# Substitutions in a nanobody designed against a DUF3805 protein

The target is a DUF3805 domain-containing protein from a Gammaproteobacteria bacterium.

Target sequence: MKTFESNTWSINLPDDWDEEHDDEGVTLFNPHGSGALEISAVERDEVVDDGFLEFMAAEHLEAGAEPSEVEFGDFEGLEFGYGGDDDNYWREWYLRADNLMLYITYHCPLADEGGEDDEVDAILETLTLL

Starting nanobody, numbered sequentially rather than by an antibody scheme: QVKLEESGGGLVQAGGSLRLSCAASGRDVSTFIMGWFRQTPGKERELVAAISGLGLYTHYADSVKGRFTISRDNAKSTVYLQMNSLKPEDTAVYYCAAWQLRPFLLYWGPGTQVTVSS

Co-folded model of the target and the binder:
């Protein structure tokens, strides 16, 4: 296990996972795996409440999607899963801790759906508010 | 590209009301989140109010809840901010914004001054 740290949050990765980052966020992936995990952060001046999470997820909610309520490490929020028009399997998360919201996506080829889910969940369980 | 043009700003006495409008052009913004930010000199822009693409979800800063109402008319590509019970602390430049998360896109208007005199 190794640690990726931003200014406001951290996550632990298996040693065979890599990261690529830019001004907007970070992409985490196993080069021999099937998908990629992308994380970006929104820092507010106020505590992130349920209304803000639902507002940020409104596109999915307005389309009639039903989220799962989830907890991962220091964070909690909403998860959506779906098969996209791009032949990818998608999982999306809108997670909060204090005044921080994390927008997280995972995608892989639809044929590989579920193959990395347990490992992705285990990685997300290590999310830490700094 | 999206172009945003605000209108409705000006000078008003405390306790008064103003209605801001923001017209979008250039592309269809009916799926974008739209909203209003405000900025006073020496401070960063703060979110005032925002509304989802279909208008079913709204969000307000605590300082304006109960006084301000955001709405949108997608047929006119326009978002509105009704500002009631205005206070001197509401004095700021108000910016219209339109954004989406995937792919990330963010557009700003040039801003309109709102001045609330005591």
């Amino acid at each position: 296990m190794k640690t990726f740290e931003s200014n406001t949050w951290s996550i632990n990765l298996p040693d065979d996972w890599d990261e690529e980052h830019d001004d907007e966020g970070v992409t985490l992936f196993n080069p021999h795996g099937s998908g990629a995990l992308e994380i970006s952060a929104v820092e507010r001046d106020e505590v992130v409440d349920d209304g803000f999470l639902e507002f940020m997820a409104a596109e999915h909610l307005e389309a009639g999607a039903e989220p799962s309520e989830v907890e991962f490490g220091d964070f909690e929020g909403l998860e959506f899963g779906y098969g996209g028009d791009d032949d990818n399997y998608w999982r999306e998360w809108y997670l909060r801790a204090d005044n921080l919201m994390l927008y997280i996506t995972y995608h892989c080829p639809l044929a590989d759906e579920g193959g990395e889910d347990d490992e992705v969940d285990a990685i997300l369980e290590t999310l830490t508010l700094l | 590209q999206v172009k945003l043009e605000e209108s409705g700003g000006g000078l008003v006495q405390a306790g008064g009301s103003l209605r801001l409008s923001c017209a979008a052009s250039g592309r269809d913004v009916s799926t974008f989140i739209m909203g209003w930010f405000r900025q006073t000199p020496g401070k960063e822009r703060e979110l005032v109010a925002a509304i989802s693409g279909l208008g079913l979800y709204t969000h307000y800063a605590d300082s304006v809840k109960g006084r301000f109402t955001i709405s949108r008319d997608n047929a006119k590509s326009t978002v509105y901010l009704q500002m009631n019970s205005l206070k001197p602390e509401d004095t700021a430049v108000y910016y219209c914004a339109a954004w989406q998360l995937r792919p990330f896109l963010l557009y700003w208007g040039p801003g309109t001054q709102v001045t609330v005199s005591s």

All structures and binding effects here are computed predictions, not experimental measurements.

## 1. I33V and S52D

With I33V in CDR1 and S52D in CDR2, predicted binding is far weaker, and the starting nanobody remains the incumbent. Originally, I33 rests against the target's F55, and S52 hydrogen-bonds to the target's E62. The variant cannot be placed reliably, so its contacts are unknown. Aspartate beside a glutamate plausibly causes repulsion, though the smaller valine may also contribute.

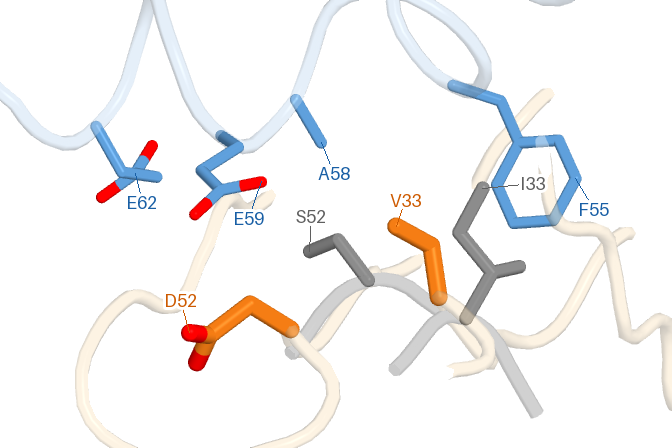
I33V and S52D near target F55, A58, E59 and E62, with old side chains in gray, new ones in orange and target residues in blue. Throughout, dashed lines are the polar contacts of just the one model drawn; the discussion ignores those that don't recur across predictions.

## 2. S52T and H59F

The CDR2 pair S52T and H59F ranks lower than the incumbent. Threonine keeps the hydrogen bond to target E62 and adds packing there. Phenylalanine still meets target F52 and F55 but loses the histidine's contact with target R44, including a hydrogen bond. The binder's D62 also comes close to the like-charged target D49. Either substitution could account for the drop.

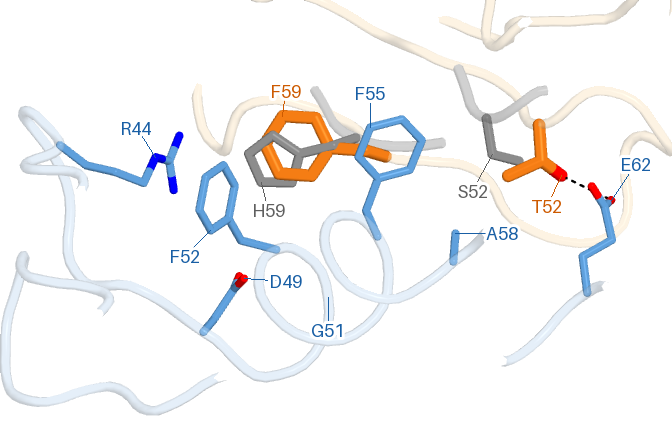
H59F and S52T with target R44, F52, F55 and E62.

## 3. W99L and F104W

Combining W99L and F104W in CDR3 is predicted to be neutral, so neither is kept. Leucine gives up the tryptophan's packing against target F55 and finds no stable replacement. At 104, both aromatic rings only graze target E24. The tie suggests that W99 contributes little in this design.

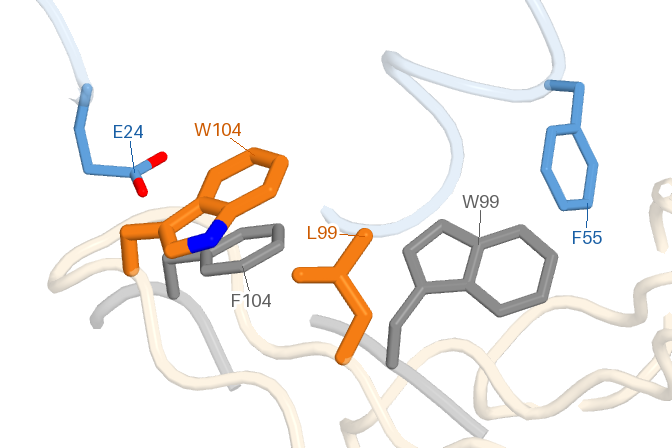
F104W and W99L with target E24 and F55.

## 4. H59I and F104R

With H59I in CDR2 and F104R in CDR3, the design is far more likely to bind, by the model, and becomes the incumbent. Isoleucine loses the hydrogen bond to target R44 but keeps the packing with target F52 and F55, a natural setting for a nonpolar side chain. Where F104 hardly reached the target, arginine lies against E24 and hydrogen-bonds to that residue's backbone and to target S40. A long, positive hydrogen-bond donor suits this acidic, polar patch, although the gain belongs to the pair.

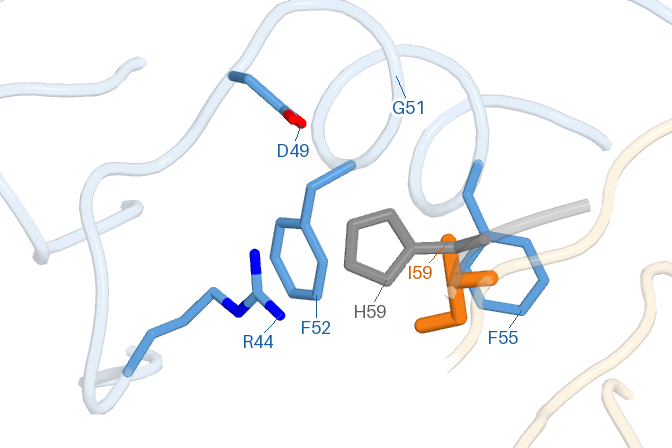
H59I with target R44, F52 and F55.

## 5. G53Q and L54A

Adding G53Q and L54A in CDR2 is predicted to be beneficial, and both are carried forward. Glycine only brushes target E62, whereas glutamine has the reach to pack against target E59. Alanine preserves both the packing and the backbone hydrogen bond that leucine made with target E62. The pair may work by adding a contact while trimming a side chain whose bulk is unnecessary.

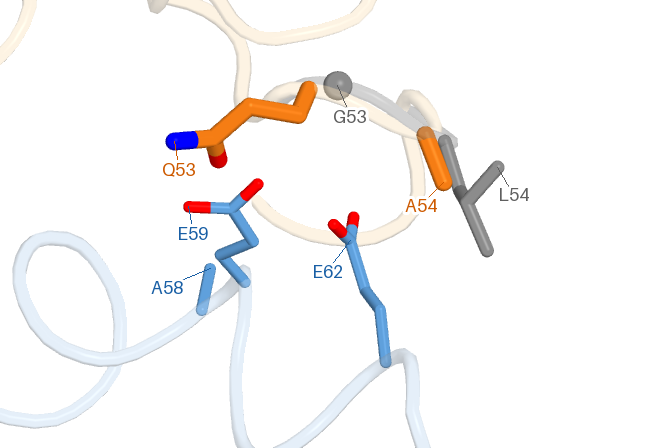
L54A and G53Q with target A58, E59 and E62.

## 6. S52G and L101N

S52G in CDR2 with L101N in CDR3 underperforms in silico by a wide margin. Glycine has no hydroxyl to bond with target E62 and only skims the surface. Leucine contacts target M56 and Y103, while the polar asparagine retains only Y103. The binder's W99 regains contact with target F55, but R104 loses the salt bridge to target E24 that it has in the incumbent. The polar and hydrophobic losses could both matter.

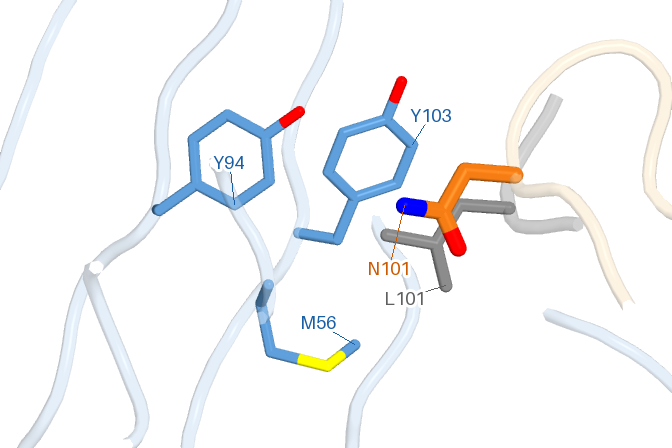
L101N with target M56, Y94 and Y103.

## 7. Y57F and R102F

Predicted binding is much weaker with Y57F in CDR2 and R102F in CDR3. Like tyrosine, F57 lies along the target helix, touching E54, F55, A58, L61 and E62. The larger change is at 102, where arginine packs against target W90, hydrogen-bonds to Y82 and forms a salt bridge with E92. Phenylalanine contacts W90 and Y103 but can make neither polar interaction. R104 also loses its salt bridge to target E24. R102F is the likelier cause, though it is not tested alone.

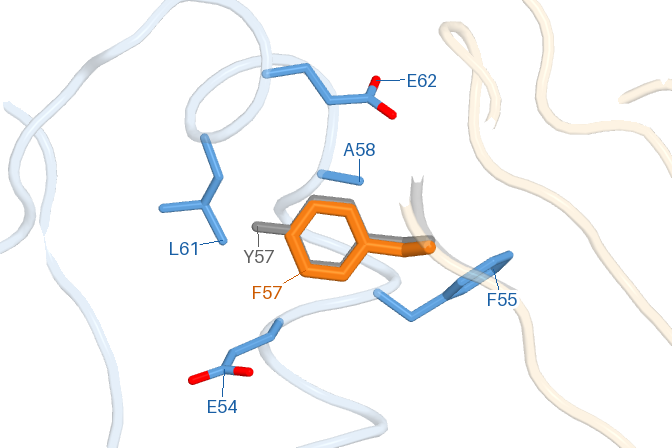
Y57F with target E54, F55, A58, L61 and E62.

## 8. A50Y and Y57R

A design carrying A50Y and Y57R in CDR2 ranks about level with the incumbent, which stays. Y50 contacts target F55, as alanine does. R57 covers less of the helix, keeping target F55 and A58, but forms a salt bridge with E62. The binder's S52 and A54 lose their hydrogen bonds to that glutamate, while I33 gains packing with target M56, and W99 with V42 and M56. Gains and losses appear to cancel, suggesting there is more than one way to engage target E62.

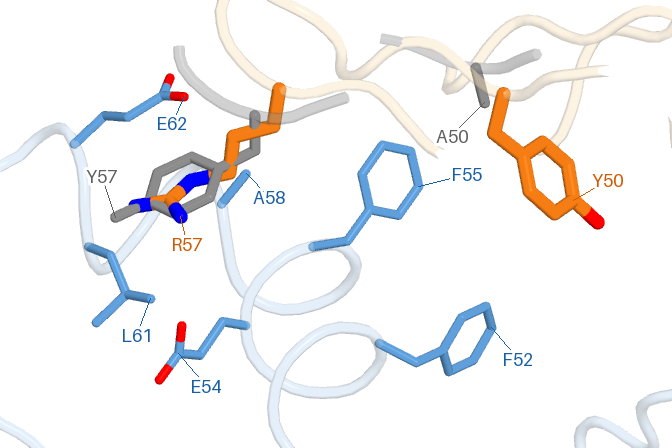
Y57R and A50Y with target F55, A58, L61 and E62.

## 9. Y57L and R102F

Y57L together with R102F is predicted to be strongly deleterious. Leucine reaches only target F55 and A58, giving up E54, L61 and E62, and the binder's G55 loses its backbone hydrogen bond to target E62. F102 again touches target W90 and Y103 without arginine's bonds to Y82 and E92. Sharing this loss with design 7 adds to the suspicion on R102F, but reduced helix coverage may hurt too.

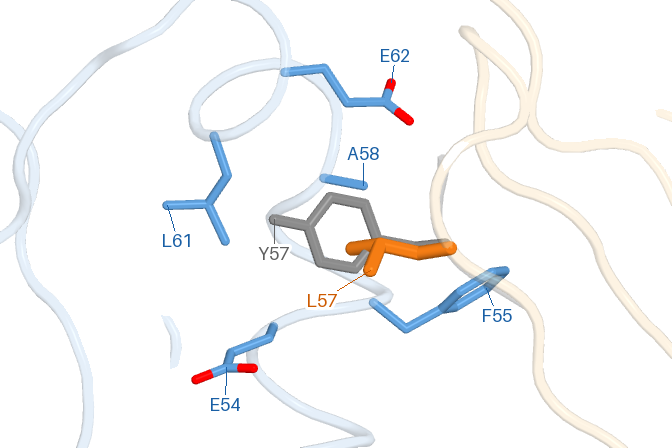
Y57L with target E54, F55, A58, L61 and E62.

## 10. I59H and R104F

Restoring the starting residues with I59H and R104F leaves the design far less likely to bind, by the model. Histidine recovers its hydrogen bond to target R44 and, like isoleucine, contacts F52 and F55. Phenylalanine touches target E24 but cannot reproduce arginine's salt bridge there or its hydrogen bond to S40. This supports design 4 without separating its substitutions: the R44 bond evidently does not make up for what is lost.

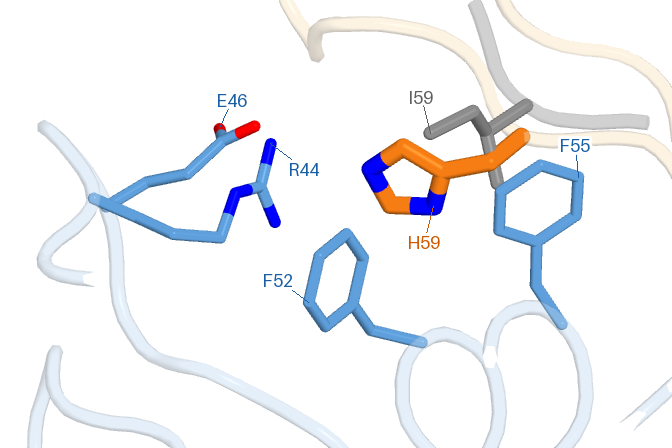
I59H with target R44, E46, F52 and F55.

## 11. S52Q and L101R

The combination of S52Q and L101R ranks far lower, and its predicted placement is too uncertain to read contacts from. In the incumbent, S52 bonds to target E62, and L101 sits against target M56 and Y103. Glutamine may be too long for the serine's position, and arginine brings charge to a largely nonpolar contact, but both explanations are inferences.

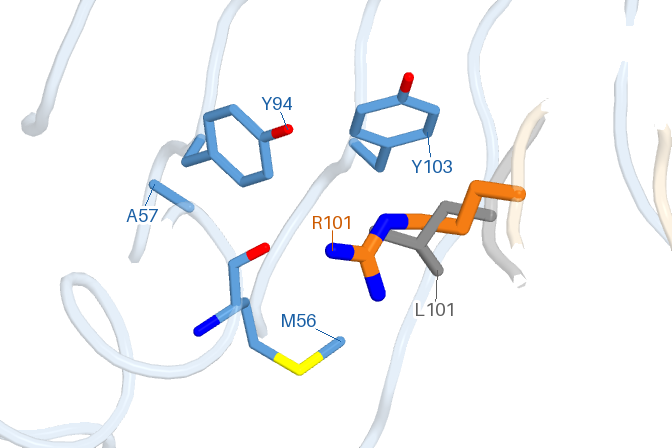
L101R, with the variant laid onto the earlier design's pose, beside target M56, A57, Y94 and Y103.

## 12. I33M and W99F

With I33M in CDR1 and W99F in CDR3, the design outperforms the incumbent in silico and replaces it. Methionine keeps isoleucine's contact with target F55 and extends to M56. W99 has no persistent target contact in the outgoing incumbent, whereas phenylalanine settles against F55. R104 also gains a hydrogen bond to the backbone of target A41. Fuller packing around the hydrophobic F55 and M56 is a reasonable explanation for the joint gain.

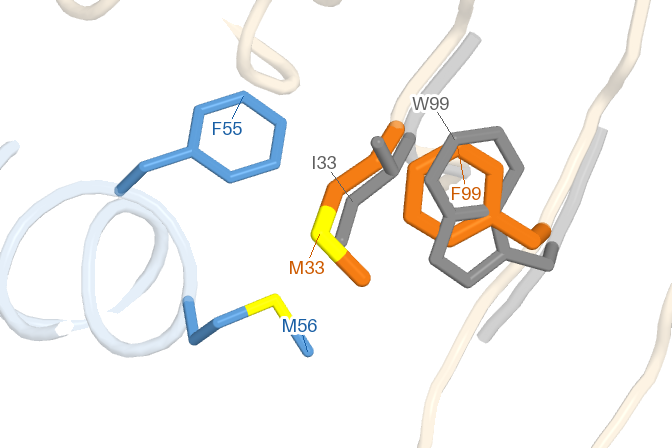
I33M and W99F with target F55 and M56.

## 13. S52Y and Y57F

Predicted binding falls sharply with S52Y and Y57F, and no dependable binding arrangement emerges. In the incumbent, S52 touches target F55 as well as bonding to E62, and Y57 spans the neighboring helix surface. Since F57 keeps that coverage in design 7, crowding by a large ring at 52 is the more plausible problem.

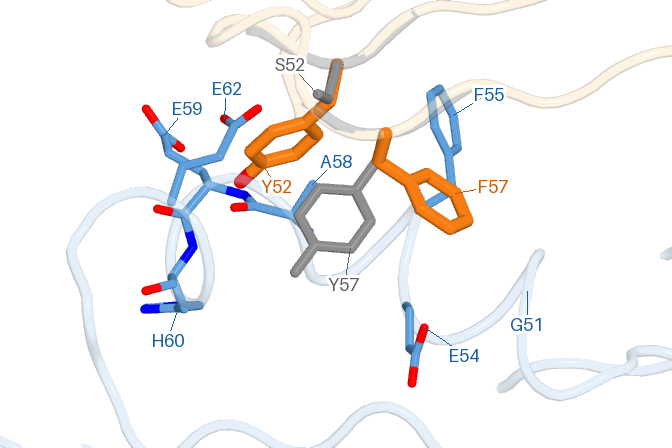
Y57F and S52Y, with the variant laid onto the earlier design's pose, beside target F55, A58, E59 and E62.

## 14. F99V and R102K

The CDR3 pair F99V and R102K is predicted to be roughly neutral and is not adopted. Valine loses the packing against target F55. Lysine no longer touches target Y103 and T105, but preserves arginine's hydrogen bond to Y82, packing with W90 and salt bridge with E92. R104 loses its packing with target E24 and its bond to the A41 backbone. Set beside the phenylalanine variants, the tie suggests that a positive hydrogen-bond donor is what counts at 102.

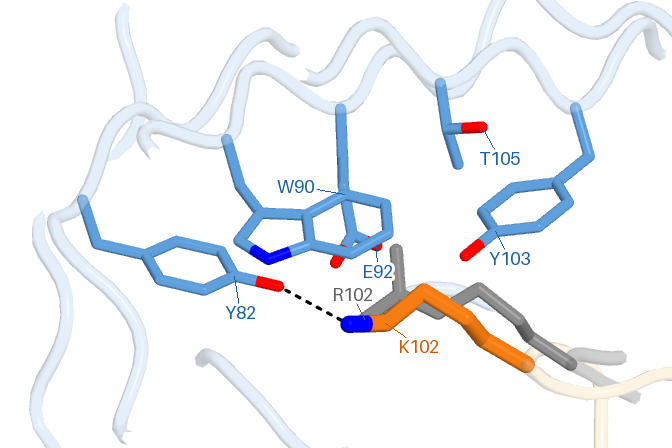
R102K with target Y82, W90, E92, Y103 and T105.

## 15. S52V and Y57F

S52V paired with Y57F makes the design much less likely to bind, by the model, and leaves its position on the target unresolved. Valine is branched and lacks the hydroxyl that serine offers target E62. Threonine has a similar shape and keeps that bond in design 2, which hints that the hydroxyl matters. However, Y57F also removes a hydroxyl, and every design containing it ranks far lower, so it may share responsibility.

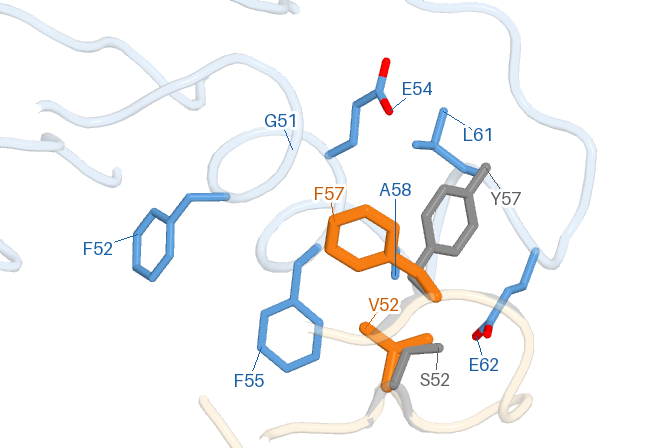
Y57F and S52V, with the variant laid onto the earlier design's pose, beside target F55, A58, L61 and E62.

## 16. M33Y and R104Y

M33Y with R104Y underperforms in silico. Y33 retains methionine's packing with target F55 and M56 and adds hydrogen bonds to their backbone. Y104 still touches target E24 but lacks arginine's charge and its bond to the A41 backbone. S52 also loses contact with target F55, and R102 with target Y103. The new bonds apparently do not offset these losses, and either substitution could be responsible.

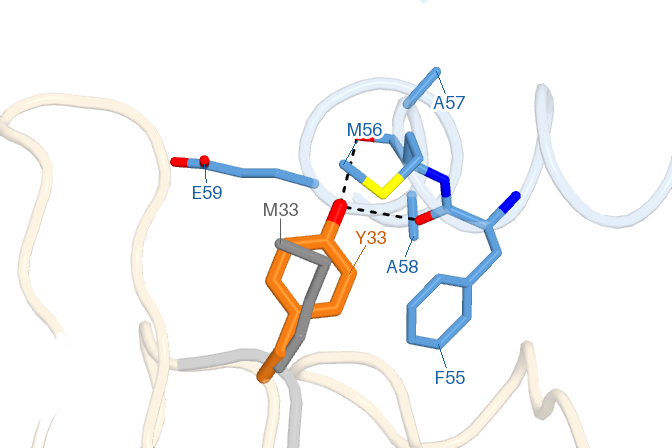
M33Y with target F55, M56 and neighboring residues.

## 17. I51G and R102W

I51G in CDR2 with R102W in CDR3 is predicted to be highly deleterious. Position 51 scarcely meets target F55 with either residue, though glycine could loosen the loop's support. Tryptophan abandons arginine's site among target Y82, W90, E92, Y103 and T105, lying against F55 and M56 instead. The nanobody shifts, with S52 and Y57 losing target F55 and Q53 losing target E59. This fits a role for R102 in holding the orientation, without excluding an effect of I51G.

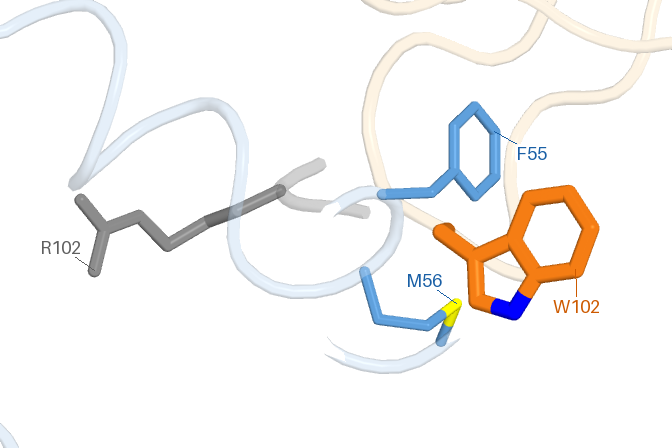
R102W, with the old binder laid onto the new pose, beside target F55 and M56.

## The best design and what the target favors

Design 12 is the best overall, carrying I33M, G53Q, L54A, H59I, W99F and F104R. It ranks far higher than the starting nanobody, and its interface is predicted with confidence.

Final sequence: QVKLEESGGGLVQAGGSLRLSCAASGRDVSTFMMGWFRQTPGKERELVAAISQAGLYTIYADSVKGRFTISRDNAKSTVYLQMNSLKPEDTAVYYCAAFQLRPRLLYWGPGTQVTVSS

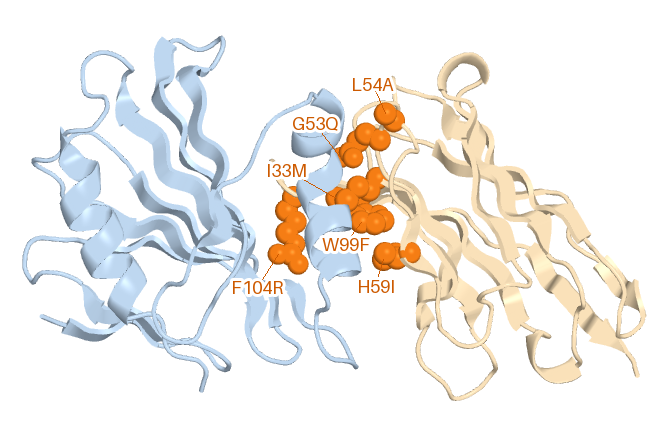
The whole final complex, with the target in pale blue, the binder in pale orange and side chains that differ from the start as orange spheres.

The predictions favor hydrophobic coverage of the target's F52, F55 and M56, supplied by the binder's M33, A50, I59, F99 and L101, with Y57 lying along the helix. Position 99 seems the most forgiving, since designs with leucine or valine there tie. Target E62 is served by the binder's small, hydroxyl-bearing S52 and the backbone of residues 54 to 56, while Q53 reaches target E59.

The model also favors positive side chains in CDR3: arginine or lysine at 102 for target Y82, W90 and E92, and arginine at 104 near target E24.

The predictions argue against aromatic replacements for either arginine, polar or charged residues at 101, and replacing S52, particularly with an acidic or bulky residue. Because every design changes a pair of positions, these preferences are inferred from patterns across designs rather than from isolated substitutions.